The target is a dual specificity protein phosphatase from Prosthecobacter sp.: MTFITDTIAIGNCHDAEDLAVQEQAGIRSILCLNGLLSRFTAADCGVEALTSYHFRDGSGNDPRLFERAVSLVGKYSQQHPKLLVHCHAGKSRSVMVVASHLVRQHGWDLPQALEFIRARRPEIMAPQLLLAVWDVNNEGKIA

The starting binder is a 113-residue nanobody: QVQLQESGGGLVQAGGSLRLSCAASGNTSDIYVMGWYRQAPGKEREFVAAILRNGRTGYADSVKGRFTISRDNAKNTVYLQMNSLKPEDTAVYYCASDNNQYWGQGTQVTVSS

Backbone model:
């Protein structure tokens, strides 16, 4: 589990189930992107807020669903800090959603947001490969 | 590859109890969630209960307070304790894992009035 900002962490499925690590890190909200937590409430997971979506790894996601996920990064990191954004490996889906949030928050382009994340979490999928396999533009949106 | 095998289904009178088991075998190290679904004749398959590897549980509203899901990680087995059974609980019960990627063959539960 890696903090990208003071309030936003990226993690994998192990981080999503590790309550001791989450408590120690101060996780109060979870955005799940691989559907793992779709049958559980925030209370079941011991957090204040929880949303679970099931994204494809790469292109072909519903643009409205992607937009909602990006908006939730801003909402949960502000209202329920600290936020864990996770997928299966924490290398692609969570990276693209958090990167898209950073694009909007800082006015960066997408490659700049991806390099910011890579500097903190070097195990992510290479930014050049993420840009090639995802259909997300420089405004952090699926057209 | 993961294989799921249900057992414990049968015929029971309304108000009775039944315990289902689901044994997982194969490459189980990446299984984080296991759960139960059910399908009555002529209806869509519906969620019943789920359990995370860390022991946290979630339930459909129709079974809360009557059904209890549990797991034994050493045996790779998940259980569904079904109490206060109603005729409406009559269905084939399926074990599933990891966003419904793996399914068991199902076990019949019949609740007579």
């Amino acid at each position: 589990m890696t903090f990208i900002t003071d309030t936003i962490a990226i993690g994998n499925c192990h981080d999503a189930e590790d309550l001791a690590v989450q408590e120690q890190a101060g996780i109060r909200s979870i955005l799940c992107l691989n559907g793992l937590l779709s049958r559980f409430t925030a209370a079941d997971c011991g957090v204040e807020a929880l949303t679970s979506y099931h994204f494809r790894d790469g292109s072909g996601n519903d643009p409205r669903l992607f937009e909602r996920a990006v908006s939730l990064v801003g909402k949960y990191s502000q209202q329920h800090p600290k936020l864990l954004v996770h997928c299966h490996a924490g290398k692609s889906r969570s990276v693209m959603v958090v990167a898209s949030h950073l694009v909007r928050q800082h006015g960066w382009d997408l490659p700049q947001a991806l390099e910011f994340i890579r500097a903190r979490r070097p195990e992510i999928m290479a930014p050049q490969l993420l840009l090639a396999v995802w259909d997300v533009n420089n405004e952090g949106k699926i057209a | 590859q993961v294989q799921l095998q249900e057992s414990g289904g049968g015929l029971v009178q309304a108000g009775g109890s039944l315990r289902l088991s689901c044994a997982a075998s194969g490459n189980t190290s990446d299984i984080y969630v296991m759960g139960w679904y059910r399908q009555a004749p002529g209806k869509e398959r519906e969620f019943v209960a789920a359990i995370l590897r860390n022991g946290r549980t979630g339930y459909a509203d129709s079974v809360k307070g009557r059904f209890t899901i549990s797991r034994d990680n050493a045996k790779n087995t998940v259980y569904l304790q079904m109490n206060s059974l109603k005729p409406e609980d009559t269905a084939v019960y399926y074990c599933a894992s990891d966003n419904n990627q793996y399914w068991g063959q199902g076990t019949q539960v019949t609740v007579s009035s």

The site combines a hydrophobic patch (target Leu36, Leu37 and Phe40) with neighbouring Arg39 and a helix bearing Cys13, His14 and Glu17. The nanobody meets it mainly through CDR1 and CDR2, with contributions from CDR3 and the framework. Numbering runs sequentially along each chain and follows no antibody scheme. All structures and outcomes here are model predictions, untested by experiment. Each design is built on the best so far, called the parent.

## Design 1: V33G

With V33G, predicted binding suffers. In the parent, Val33 of CDR1 rests against target Leu36 and Phe40. The variant cannot be placed reliably on the target, so its contacts are unknown, but removing the side chain probably leaves a gap over the hydrophobic patch. Val33 stays.

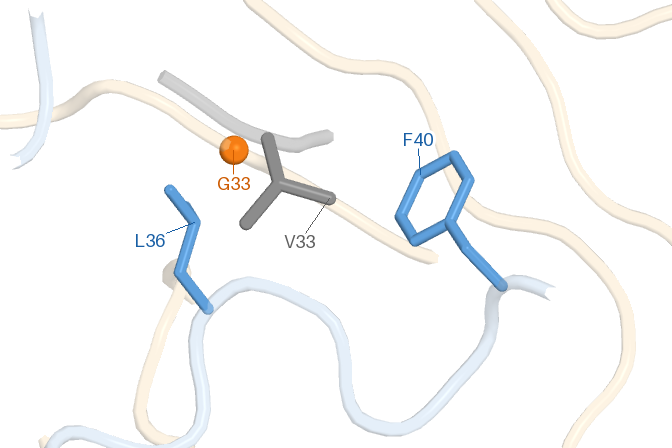
V33G beside target Leu36 and Phe40, with the old side chain in gray, the new residue in orange and target residues in blue. Dashes in these pictures mark polar contacts in a single prediction; a bond that most other predictions lack is treated as absent in the text.

## Design 2: Y32S

The thing to know about Y32S is that it weakens the modelled interaction. Tyr32 in CDR1 lies across target Cys13, Glu17 and Leu36, linking the helix to the hydrophobic patch. No dependable pose emerges with serine, which keeps a hydroxyl but is probably too short to span that surface. The parent stands.

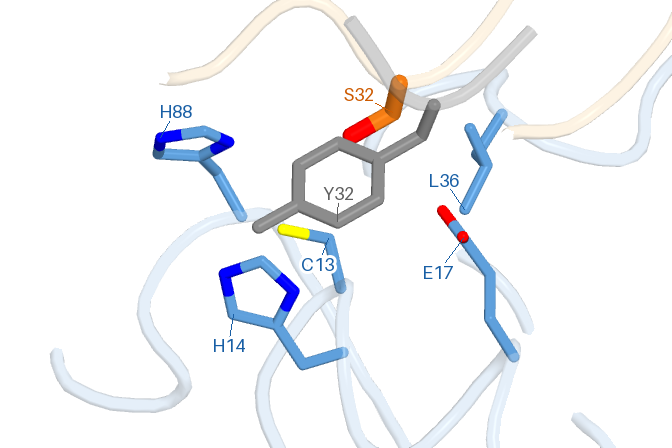
Y32S with target Cys13, His14, Glu17, Leu36 and His88.

## Design 3: L52W

Bearing L52W, the nanobody is predicted to bind less strongly. Leu52 in CDR2 sits against target Leu37 and Phe40. Tryptophan is also hydrophobic, but its broad, rigid ring may not fit there, although the variant's placement is too uncertain to confirm a clash. The substitution is dropped.

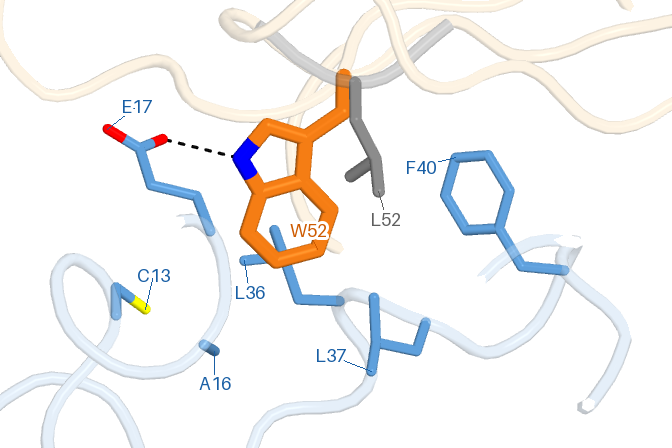
L52W with target Glu17, Leu36, Leu37 and Phe40.

## Design 4: Y32V, I51N, R53N

With Y32V, I51N and R53N in place, the model suggests poorer binding, and the parent is kept. The changes shorten binder Tyr32 and remove the salt bridge from CDR2 Arg53 to target Glu17. Ile51, also in CDR2, only grazes target Phe40. The variant has no reliable pose, and the loss cannot be assigned to any one substitution.

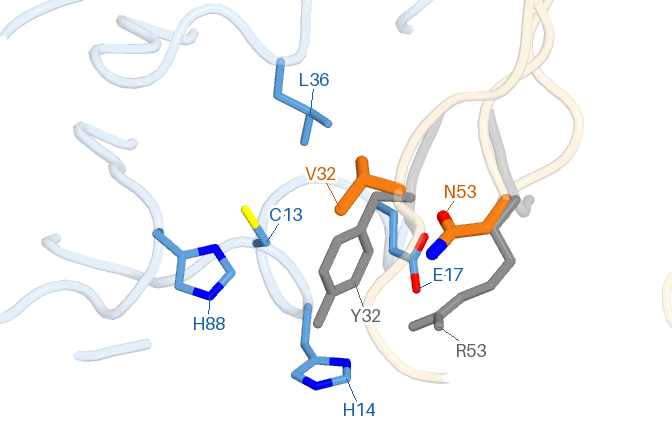
Y32V and R53N laid onto the parent's pose, near target Cys13, His14, Glu17 and Leu36.

## Design 5: Y32G, L52Q, N99D

Computed affinity following Y32G, L52Q and N99D turns out lower. Glycine removes the Tyr32 ring, and glutamine brings a polar amide to the position facing target Leu37 and Phe40. In CDR3, the parent's Asn99 hydrogen-bonds to the backbone of target Asn34 and touches target Gly35 and His54, and aspartate lacks its side-chain donor. Any of these could matter, as the new interface is unresolved. None is kept.

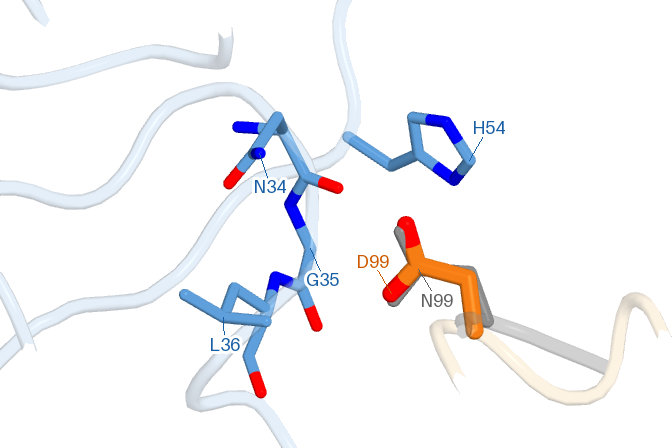
N99D with target Asn34, Gly35, Leu36 and His54.

## Design 6: G58L

Of the parent and the G58L variant, the better predicted binder is the parent. Gly58 in CDR2 lies just within reach of target Arg39, Phe40 and Asp44. Leucine might seem able to close that gap, yet the model finds no convincing arrangement for the complex. The space is probably too small for it.

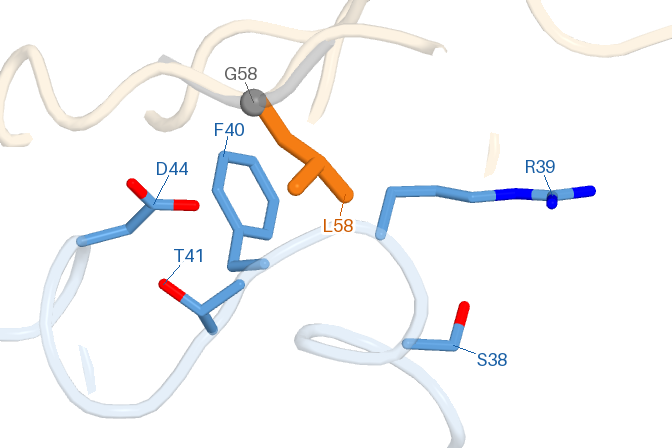
G58L laid onto the parent's pose, near target Arg39, Phe40 and Asp44.

## Design 7: A50Q, L52W

As for A50Q with L52W, predicted binding suffers and the parent stays. Ala50 in CDR2 tucks against target Arg39 and Phe40, while Leu52 covers target Leu37 and Phe40. Two larger residues may crowd this patch, though the variant's geometry is uncertain. L52W is already unfavorable alone, so the effect of A50Q remains unknown.

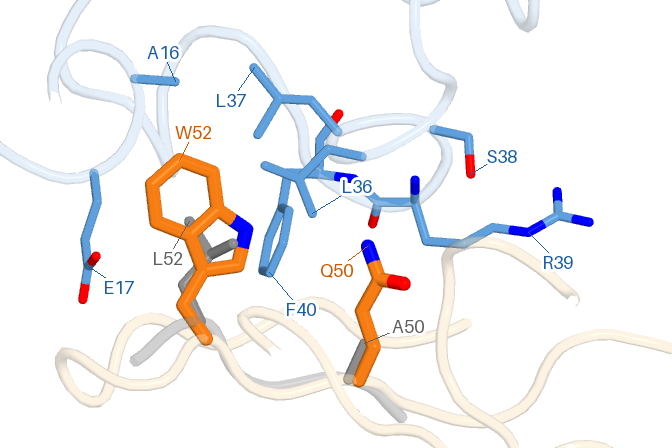
L52W and A50Q with target Glu17, Leu37, Arg39 and Phe40.

## Design 8: Y32S, N99T

The main point about Y32S with N99T is that the pair weakens the predicted interaction. Serine again removes the ring that meets the target helix, and threonine may not reproduce the hydrogen bond from Asn99 to target Asn34. No trustworthy pose is available, and Y32S could explain the result by itself. Both are discarded.

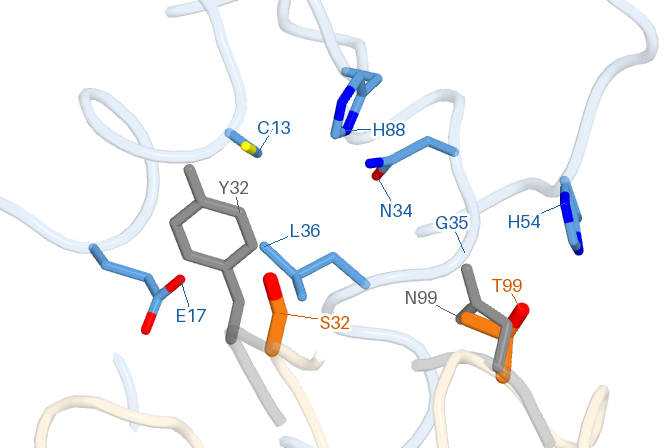
N99T and Y32S with target Cys13, Glu17, Asn34, Gly35 and Leu36.

## Design 9: T57A, G58A

Carrying T57A and G58A in CDR2, the nanobody is expected to bind more strongly. Ala58 settles against target Phe40, which glycine only brushes, while position 57 stays at the margin of target Phe40 and Asp44. The backbone of binder Arg53 also gains a hydrogen bond to target Glu17.

A methyl group plausibly fills a space that cannot take leucine, although neither alanine is tried alone. This design becomes the parent.

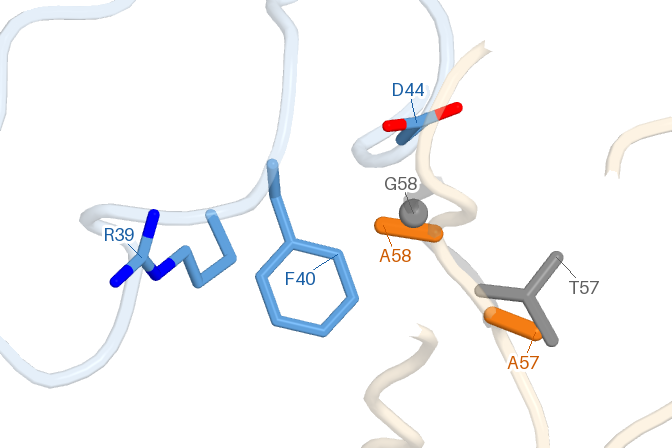
G58A and T57A with target Arg39, Phe40 and Asp44.

## Design 10: R56W

With R56W in place, the nanobody is modelled to bind worse. Arg56 in CDR2 lies along target Leu19 and Asp44 and hydrogen-bonds to the Asp44 backbone. The variant's position is uncertain, but tryptophan probably cannot match the flexible reach and positive charge of arginine beside this acidic residue. Arg56 stays.

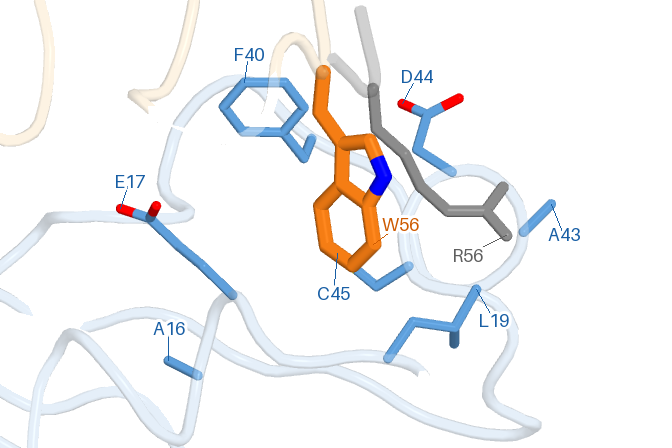
R56W with target Ala16, Leu19, Asp44 and Cys45.

## Design 11: L52M

Predicted affinity following L52M turns out far higher. Met52 keeps leucine's contacts with target Leu37 and Phe40 and extends to Glu17. The gain comes despite the loss of the hydrogen bond between the binder's Arg53 backbone and target Glu17.

This is a single substitution, so the credit belongs to methionine. Its unbranched, flexible chain likely follows the surface between patch and helix better than branched leucine or bulky tryptophan, without the polarity of glutamine. Met52 is carried forward.

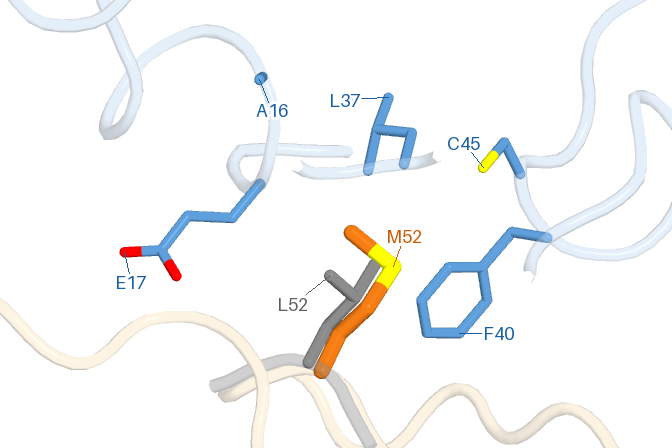
L52M with target Ala16, Glu17, Leu37, Phe40 and Cys45.

## Design 12: V33Y, A50W

Between the parent and the variant with V33Y and A50W, the parent is by far the better predicted binder. Its Val33 contacts target Leu36 and Phe40, and its Ala50 also meets Phe40. The variant yields no credible pose. Two aromatic rings in place of these compact side chains probably hold the surfaces apart, though their separate effects are unknown.

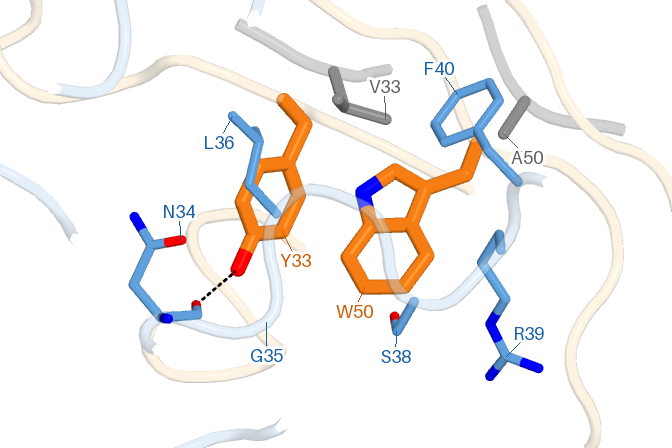
A50W and V33Y with target Leu36, Arg39 and Phe40.

## Design 13: Y32R, R53Y, N54D

In the case of Y32R, R53Y and N54D, predicted binding improves. Arg32 does what Tyr32 does in the current parent, lying against target Cys13, His14, Glu17 and Leu36 and hydrogen-bonding to His14. Given the losses in designs with serine, valine or glycine here, reach may matter more than an aromatic ring.

In CDR2, Tyr53 replaces the salt bridge to target Glu17 with a hydrogen bond from its own backbone. Asp54 loses the bond that Asn54 makes to the Glu17 backbone and only skims target Glu17 and Leu19.

Elsewhere, binder Asp30 gains a hydrogen bond to target His14, the Val33 backbone gains one to target Glu17, and Ala50 meets target Arg39. Binder Asn99 loses a bond to the backbone of target Leu36. These mixed changes single out no cause, and all three substitutions enter the parent.

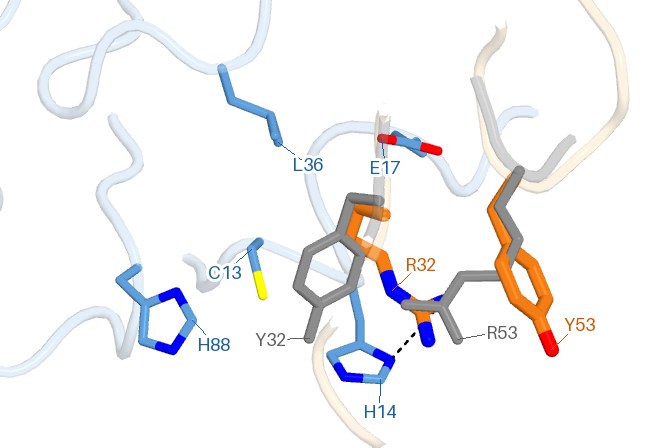
Y32R and R53Y with target Cys13, His14, Glu17 and Leu36.

## Design 14: Y53K, D98Y, N100G

The thing to note about Y53K, D98Y and N100G is that together they strengthen the modelled interaction. In CDR3, Asp98 hardly reaches target Leu36, whereas Tyr98 covers both Gly35 and Leu36. A ring probably suits this nonpolar surface better than a carboxylate. Lys53 keeps the backbone hydrogen bond to target Glu17 and adds packing against it. Position 100 makes no lasting contact before or after.

Binder Met52 picks up target Leu37 relative to the parent, and Asp54 now touches target Glu17 and bonds to the Leu19 backbone. In exchange, binder Asp30 loses its bond to target His14, while the hydrogen bond from framework Tyr37 and the packing from Ala50 are both lost at target Arg39. The set is carried forward, with individual contributions unresolved.

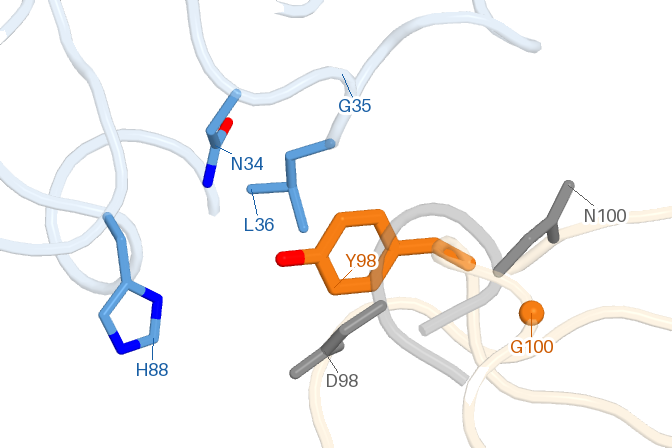
D98Y and N100G with target Asn34, Gly35, Leu36 and His88.

## Design 15: I51L, A57H, A58V

Bearing I51L, A57H and A58V, the nanobody is predicted to bind far less strongly. In the parent, Ile51 and Ala57 make only glancing contact, while Ala58 sits against target Phe40. Valine may overfill that space, which would agree with G58L, but the variant cannot be positioned reliably and the other substitutions may contribute. The parent is retained.

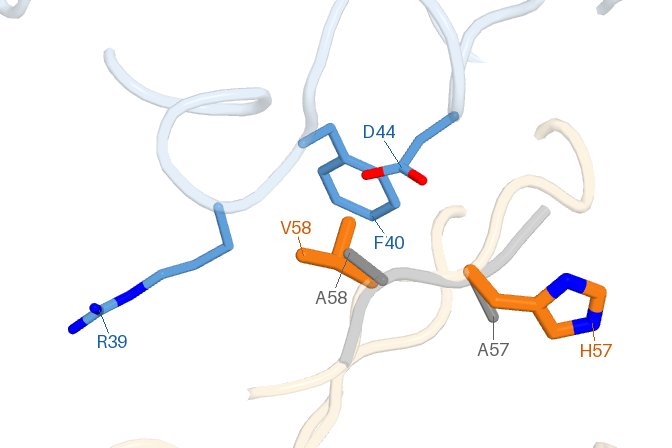
A58V and A57H laid onto the parent's pose, near target Arg39, Phe40 and Asp44.

## What the predictions favor

The best overall is design 14, predicted to bind far better than the starting nanobody. It carries Y32R, L52M, R53K, N54D, T57A, G58A, D98Y and N100G.

Final sequence: QVQLQESGGGLVQAGGSLRLSCAASGNTSDIRVMGWYRQAPGKEREFVAAIMKDGRAAYADSVKGRFTISRDNAKNTVYLQMNSLKPEDTAVYYCASYNGQYWGQGTQVTVSS

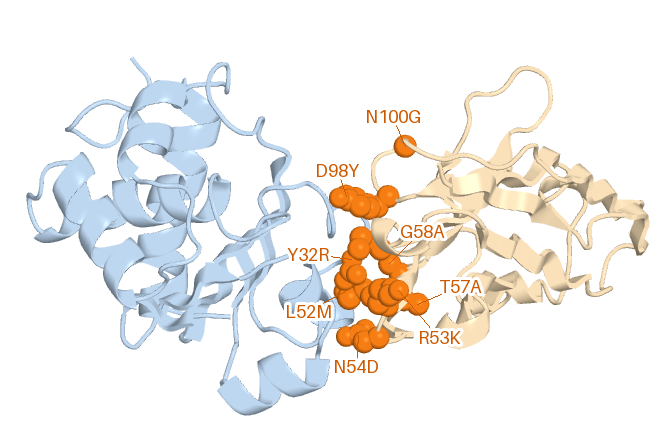
The final complex, with the target in pale blue, the binder in pale orange and side chains that differ from the start as orange spheres.

The predictions favor a close, nonpolar fit around target Phe40. That means compact binder residues at Val33, Ala50 and Ala58, and a flexible methionine at 52, the clearest single gain. At the edges, binder Tyr98 covers target Gly35 and Leu36, and framework Phe47 meets target Arg39.

Along the target helix, they favor a long, hydrogen-bonding side chain at binder position 32. Target Glu17 is held by the backbones of binder Val33 and Lys53, so a salt bridge from position 53 appears dispensable. Binder Asp54 bonds to the target backbone at Leu19, and Arg56, which is worth keeping, does so at Ala16 and Cys45. Support for Arg32, Lys53, Asp54, Ala58 and Tyr98 comes only from combined substitutions.

The predictions argue against stripping the side chain at binder position 32 or 33, and against tryptophan at 52 or 56 or leucine at 58. With less certainty about each individual change, they also discourage bulky residues at 33 and 50 and valine at 58.